Client: What is the target?

Consultant: It is a sigma factor-like helix-turn-helix DNA-binding protein from Micromonospora violae, or possibly one domain of it.

Client: And the site?

Consultant: It is mostly helical, with nonpolar leucines, valines, alanines and a tryptophan lying among polar and charged side chains.

Client: Here is the target sequence: MDQNLRVLRPDDTTELHVALLQALATLPVRDQAIVVLRHWEDQSVEAVASTLDISVSVVKMQNARALTKLRTLLGQDFVRI

My starting binder is this nanobody, numbered sequentially along the chain: QVQLQESGGGLVQAGGSLRLSCAASGSIADARYVGWYRQAPGKLRELVAAIVSRPFESYADSVKGRFTISRDNAKNTVYLQMNSLKAEDTAVYYCNAALPDSSGKENYWGQGTQVTVSS

Predicted complex (target, then binder):
């Protein structure tokens, strides 16, 4: 299940939404784009790779790195639930 | 088919400002992604700023607080406002957008505009 980050959207006003946006902003810029495209726009790894003009391998690696960092910043319950 | 055209580059002193424009020949209102990249001589092209999922703005650490990406729907144009420019900002800047079109292509690039920051 790769929909963990779909619980919160950019137009939410909860404190969890603010914390998510702040945590996202700490990631490298391409990691931020990958996470948003993968999990908010529901794009496949291949579609994200095409959109950002990078390899599928880079998308997979950077998506995994970004989610690990977000779990560290926000807690396991927030990212998975 | 969509075409992207950058403009607004040039020579500027360190500490100065420039605004880059990226005019699209088709609508960018529904784009899932618009971004600005830069490539300095001898370096890989790097993402500088992006609008993802329309409301989410993303910035490289090296430009946070100095650069702002924005969009003007009436002009079908994406902007990069660059303030407090430094010599390390010298590069060719490229506009990129992920747009649907009738040919199935989703990813388009402009030709680039040179930005040169003198010390």
């Amino acid at each position: 299940m790769d929909q963990n980050l779909r619980v919160l959207r950019p137009d939410d006003t909860t404190e969890l939404h603010v914390a998510l946006l702040q945590a996202l902003a700490t990631l490298p810029v391409r990691d931020q784009a990958i996470v948003v495209l993968r999990h908010w726009e529901d794009q496949s790894v291949e579609a994200v790779a095409s959109t950002l003009d990078i390899s599928v391998s880079v998308v997979k690696m950077q998506n995994a790195r970004a989610l690990t960092k977000l779990r560290t910043l926000l807690g396991q319950d927030f990212v998975r639930i | 088919q969509v075409q992207l055209q950058e403009s607004g580059g040039g020579l500027v002193q360190a500490g100065g400002s420039l605004r880059l424009s990226c005019a699209a020949s088709g609508s960018i209102a529904d784009a899932r992604y618009v971004g600005w990249y830069r490539q300095a001589p001898g370096k890989l092209r790097e993402l500088v700023a992006a609008i993802v999922s329309r409301p989410f703005e993303s910035y490289a650490d090296s430009v946070k607080g100095r650069f702002t990406i924005s969009r003007d729907n009436a002009k079908n144009t994406v902007y990069l406002q660059m303030n407090s420019l430094k010599a390390e900002d010298t590069a060719v800047y490229y506009c990129n957008a992920a747009l649907p079109d009738s040919s199935g292509k989703e990813n388009y690039w402009g030709q680039g505009t040179q930005v040169t920051v003198s010390s």

How should I read your answers?

Consultant: Every structure and outcome is a computed prediction, with no experiment behind it. Each mutant is built on the best design so far and compared with it.

Client: Characterise the effect of Y59Q on binding.

Consultant: Unfavourable: binding is predicted to suffer. The binder's Tyr59, in CDR2, only grazes the target's Val29, yet with glutamine there the complex cannot be modelled reliably. So light a contact hardly explains this, though the ring may support the binder's own structure.

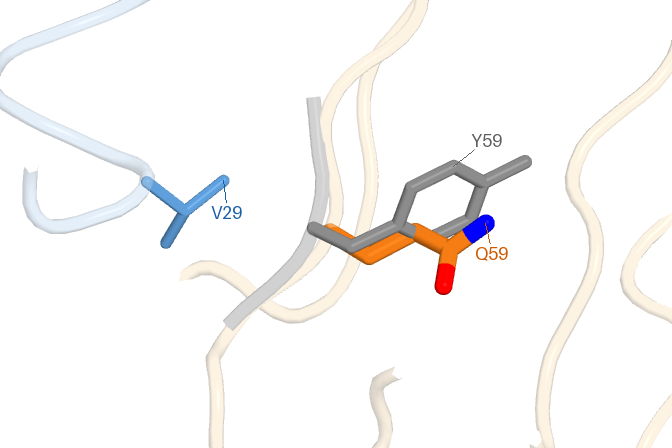
Y59Q beside the target's Val29, with the old side chain gray, the new one orange and target residues blue, as in all the close-ups. These views use one predicted model apiece and draw its polar contacts as dashes; the text counts only contacts that most of the models share.

Client: In short, what is the expected effect of F56K?

Consultant: It is expected to diminish binding greatly. Phe56, in CDR2, nestles among the target's Leu21, Leu24, Gln32, Val36 and Trp40, and the lysine mutant has no dependable placement. Putting a charge into this largely nonpolar pocket while removing its ring is probably costly.

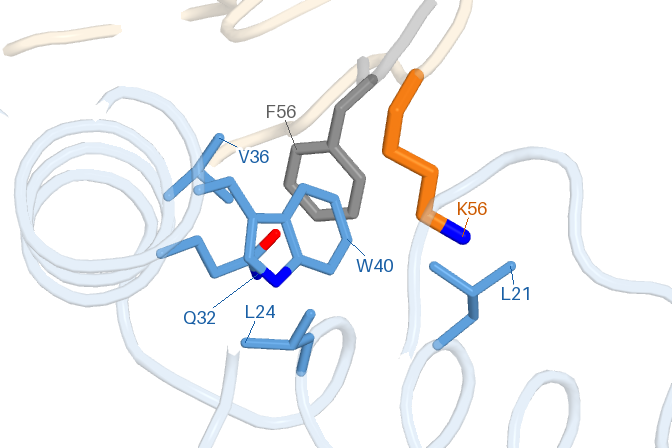
F56K laid onto the earlier design's pose, with the target's Leu21, Leu24, Gln32, Val36 and Trp40.

Client: Describe how R32K/Y59D binds compared with the best design so far.

Consultant: It is predicted to bind far more weakly. The binder's Arg32, in CDR1, brushes the target's Leu37, Glu41 and Gln43, and Tyr59 brushes Val29. With both replaced, no trustworthy arrangement emerges. Losing the ring at 59 is a suspect, given Y59Q, but this pair cannot apportion blame.

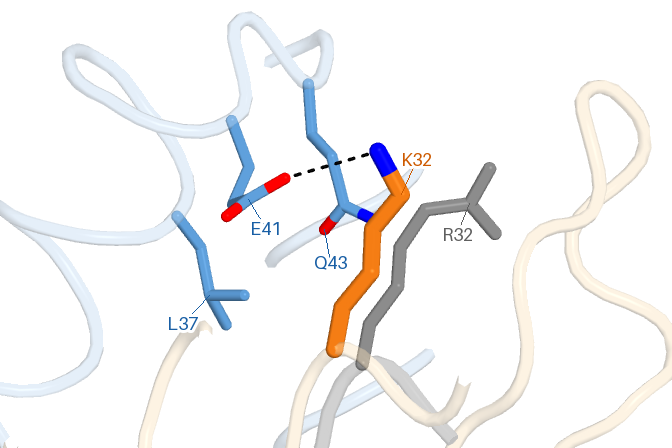
The R32K mutation with the target's Leu37, Glu41 and Gln43.

Client: Which direction does affinity move with V52A?

Consultant: Sharply downward, in the prediction. Val52, in CDR2, rests against the target's Ala33, Val36 and Leu37, and the alanine mutant cannot be positioned with confidence. A lone methyl group presumably leaves a gap where branched valine covers this hydrophobic patch.

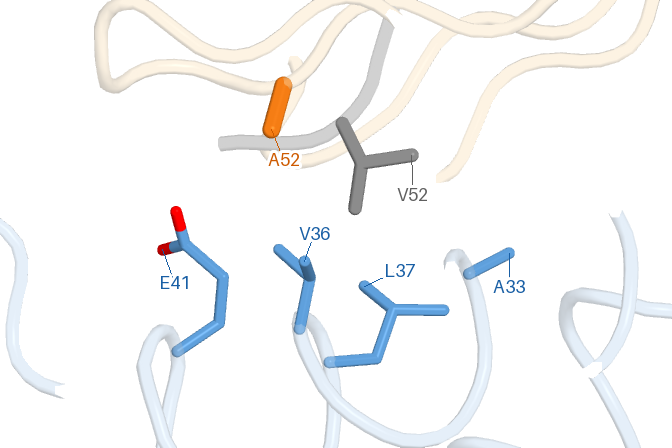
V52A with the target's Ala33, Val36, Leu37 and Glu41.

Client: Is binding enhanced by Y59F?

Consultant: No, predicted binding is essentially unaltered. Phenylalanine grazes the target's Val29 just as tyrosine does. The binder's Ser58 loses its hydrogen bonds to the target's Val29 backbone and Gln32, and Phe56 loses contact with that glutamine, at no evident cost. Position 59 seems to need its ring more than its hydroxyl. The starting design remains the best design so far.

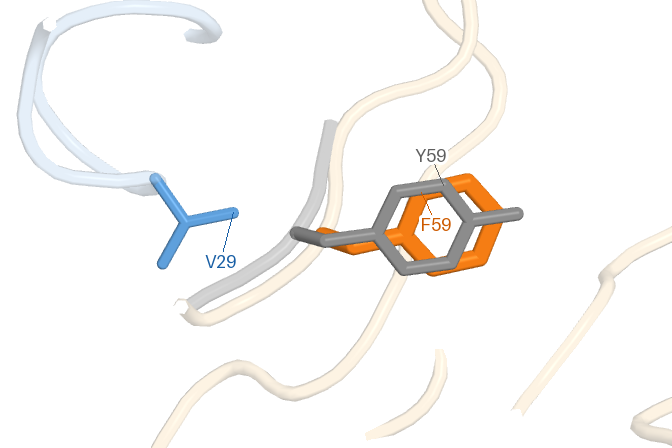
Y59F next to the target's Val29.

Client: Does S53G/F56Y weaken binding?

Consultant: No, it is predicted to strengthen it, and both CDR2 mutations are carried forward. Tyr56 stays against the target's Leu24, Gln32, Val36 and Trp40, loses Leu21 in this model, and adds a hydrogen bond to Gln32. Gly53 gives up serine's hydrogen bond to the target's Glu41 and hardly reaches it, while the hydrogen bonds from the binder's Ser58 also go. Tyrosine plausibly suits a nonpolar pocket with a polar edge, but neither mutation can take the credit alone.

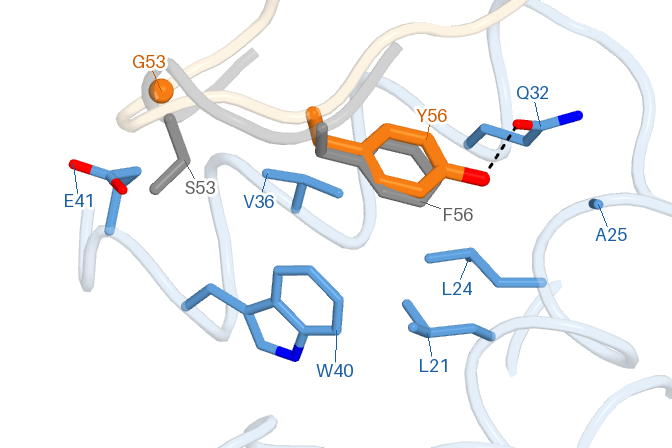
S53G/F56Y with the target's Leu21, Leu24, Ala25, Gln32, Val36, Trp40 and Glu41.

Client: How would you characterise the effect of P55S?

Consultant: Favourable: modelled binding improves, and Ser55 is kept. In this background neither proline nor serine at this CDR2 position holds a lasting contact with the target. Elsewhere, the binder's Arg32 settles against the target's Gln43, while Tyr33, Ser58 and Ala60 lose contact with the target's Thr51, Gln32 and Val29, respectively. These shifts do not explain the gain; removing proline's backbone constraint may let the loop sit more comfortably.

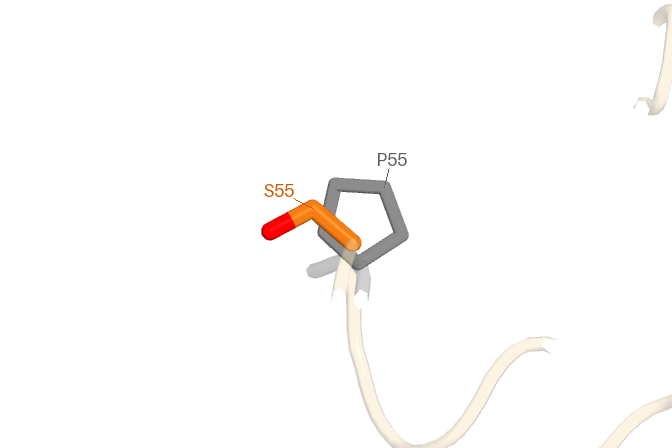
P55S, with no target residue close enough to be drawn.

Client: Briefly, what should I expect from N96R?

Consultant: It is expected to enhance binding, so Arg96 joins the best design so far. Asparagine at this CDR3 position makes no consistent contact, whereas arginine hydrogen-bonds to the backbone of the target's Thr51. The binder's Asn107 loses its own bond to that backbone, and Tyr33 regains contact with Thr51. Arginine's reach probably matters: Thr51 lies near the end of a helix, where exposed backbone carbonyls welcome a positively charged donor.

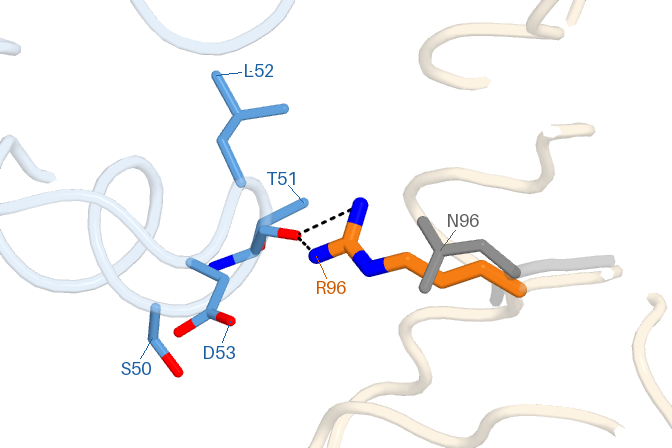
N96R with the target's Ser50, Thr51, Leu52 and Asp53.

Client: How does S58G bind compared with the best design so far?

Consultant: More tightly, by prediction, and Gly58 is carried forward. Serine and glycine alike only skim the target's Val29 and Gln32, so the differences lie elsewhere. The binder's Lys64, in the framework, gains a hydrogen bond to the target's Ala25 backbone. Arg96 gains one to the target's Ser50 backbone, and Asn107 to the Ser50 side chain, which the binder's Glu106 releases. The binder's Arg54 loses its salt bridge and backbone hydrogen bond with the target's Glu41. Glycine may allow a small reseating that outweighs those losses.

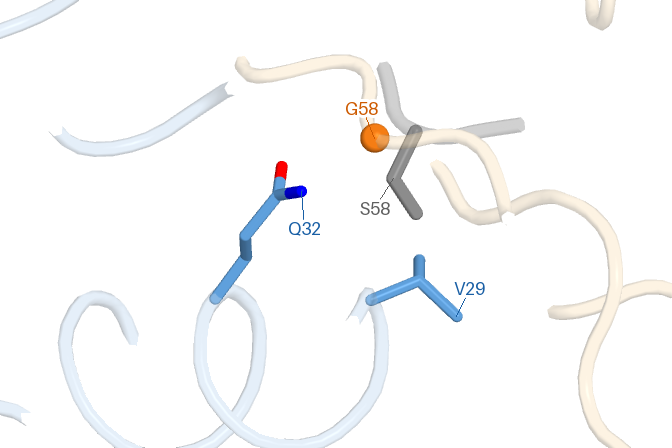
S58G near the target's Val29 and Gln32.

Client: Which way does affinity move with R32K alone?

Consultant: Nowhere; predicted affinity stays about where it is, and the binder keeps Arg32. Arginine lies against the target's Gln43, while lysine hydrogen-bonds to Gln43 and Thr51 and also leans on Thr51. Extra bonds need not bring a gain, perhaps because they replace bonds to water. This tolerance points toward Y59D as the trouble in the earlier pair, although the background differs.

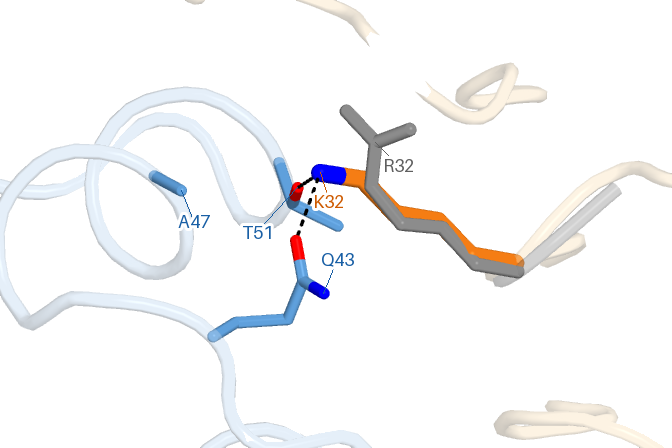
R32K with the target's Gln43, Ala47 and Thr51.

Client: Does V52I/R96N enhance binding?

Consultant: No, binding is predicted to diminish. Ile52 covers the target's Ala33, Val36 and Leu37 as valine does, but Asn96 loses arginine's hydrogen bonds to the backbone of Ser50 and Thr51. The binder's Asn107 trades its bond to the Ser50 side chain for one to the Thr51 backbone. The visible damage is around position 96, though the pair alone cannot clear isoleucine.

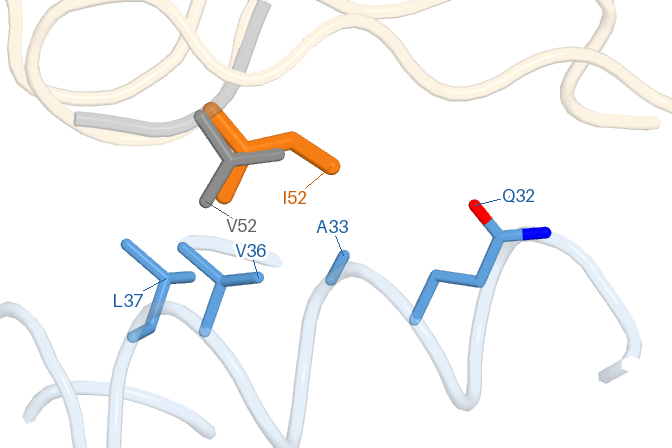
The V52I mutation with the target's Gln32, Ala33, Val36 and Leu37.

Client: Does R96N by itself weaken binding?

Consultant: Yes, the prediction is that it does. The same bonds to the target's Ser50 and Thr51 backbone disappear, and the binder's Asn107 makes the same switch. Asparagine appears too short to stand in for arginine. This reversal could account for the previous decline without any harm from V52I, and Arg96 stays.

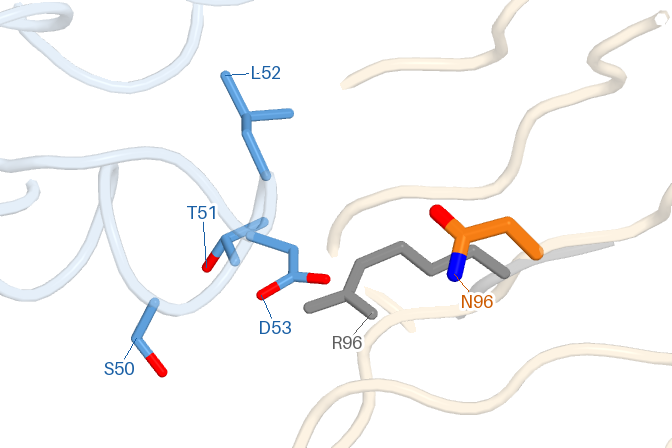
R96N with the target's Ser50, Thr51, Leu52 and Asp53.

Client: Characterise what Y56T does to binding.

Consultant: It is unfavourable: computed binding suffers. In the best design so far, Tyr56 touches the target's Leu21, Leu24, Gln32, Val36 and Trp40 and hydrogen-bonds to Gln32. Threonine retains only Val36. The binder's Leu47 picks up the target's Arg30, while Ala98 loses Thr51. A hydroxyl on a short side chain apparently cannot replace a ring that fills the pocket.

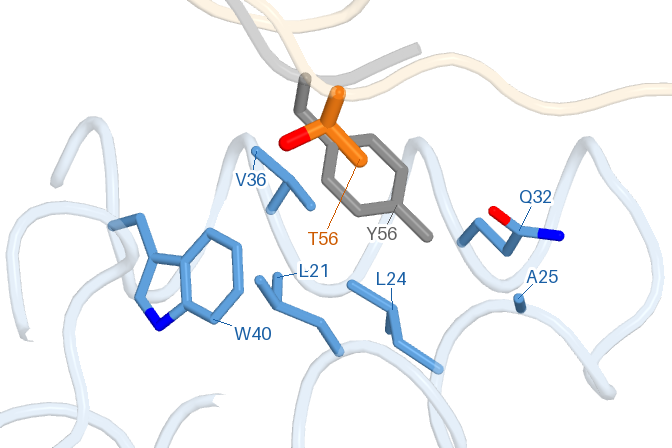
Y56T with the target's Leu21, Leu24, Ala25, Gln32, Val36 and Trp40.

Client: What is the short answer for Y33R/N107R?

Consultant: It is expected to diminish binding severely. Tyr33, in CDR1, lies against the target's Thr51 and Leu52, and Asn107, in CDR3, hydrogen-bonds to both the backbone and side chain of Ser50. The double mutant yields no credible complex. Lost ring packing, lost hydrogen bonds or crowding of positive charge near the binder's Arg96 could each contribute.

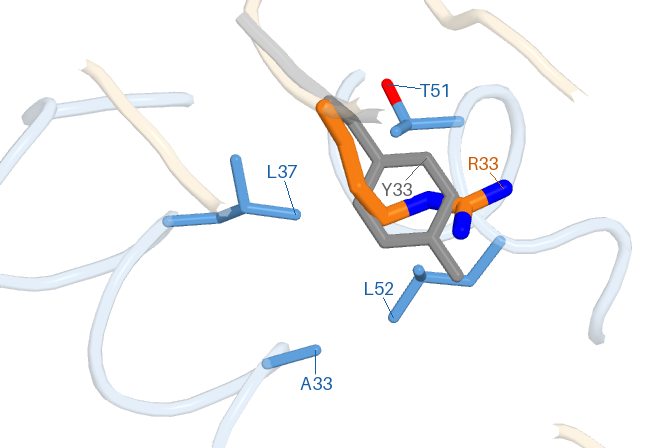
The Y33R mutation laid onto the earlier design's pose, with the target's Ala33, Leu37, Thr51 and Leu52.

Client: Describe how E57S compares with the best design so far.

Consultant: It is predicted to bind about equally well, and is not adopted. Glu57, in CDR2, has only a glancing contact with the target's Gln32, and serine has none that persists. Neighbouring Tyr56 also loses its packing against Gln32, without apparent penalty. The negative charge at 57 seems to contribute little.

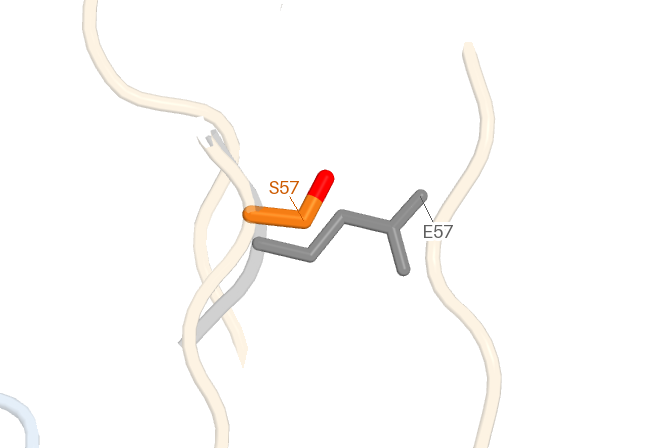
E57S, with no target residue near enough to appear.

Client: Where does affinity go with Y33W/V52I?

Consultant: Downward, as modelled. Trp33 keeps the target's Thr51 and Leu52 and adds Ala33, which Ile52 also touches along with Val36 and Leu37. The binder's Asn107 loses its hydrogen bond to the Ser50 side chain. Enlarged residues converging on Ala33 may crowd the interface, but neither is tested alone.

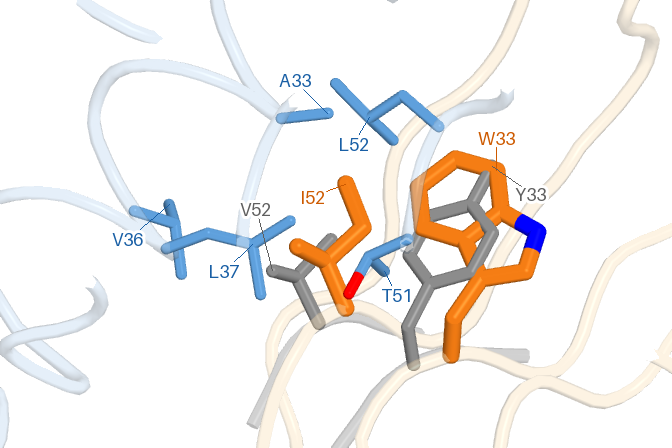
Y33W/V52I with the target's Ala33, Val36, Leu37, Thr51 and Leu52.

Client: Which design is best overall?

Consultant: The one carrying S53G/P55S/F56Y/S58G/N96R. It is predicted to bind far better than the start, with a confidently modelled interface.

Its sequence is: QVQLQESGGGLVQAGGSLRLSCAASGSIADARYVGWYRQAPGKLRELVAAIVGRSYEGYADSVKGRFTISRDNAKNTVYLQMNSLKAEDTAVYYCRAALPDSSGKENYWGQGTQVTVSS

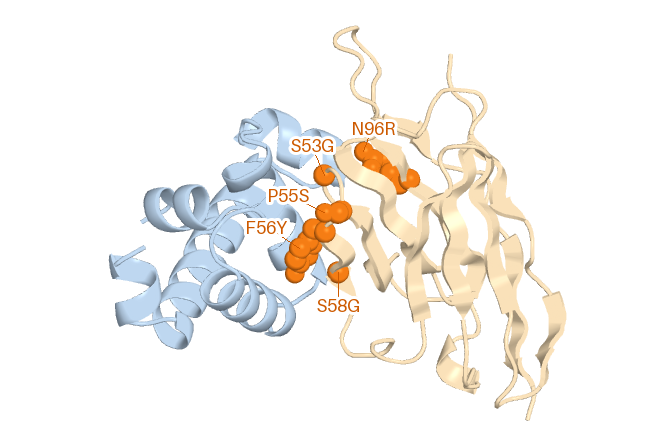
The whole final complex, with the target pale blue, the binder pale orange and the side chains that differ from the start as orange spheres.

Client: What does this target want from a binder?

Consultant: The predictions favor an aromatic residue at binder position 56, tyrosine in the best design, filling the pocket of the target's Leu21, Leu24, Val36 and Trp40 and bonding to Gln32. Beside it they favor valine at 52 against Ala33, Val36 and Leu37. At the target's Ser50 to Leu52, they favor a long hydrogen-bond donor, Arg96, accompanied by the binder's Asn107, Tyr33 and Ala98. The framework's Leu47 and Lys64 complete the interface at the target's Val29 and Ala25.

In CDR2, the predictions also favor small residues at 55 and 58 and a ring at 59, with Gly53 supported only alongside Tyr56. Positions 32 and 57 tolerate the substitutions tried. They argue against lysine or threonine at 56, shrinking 52 or 96, glutamine and probably aspartate at 59, arginines at both 33 and 107, and enlarging 33 and 52 together.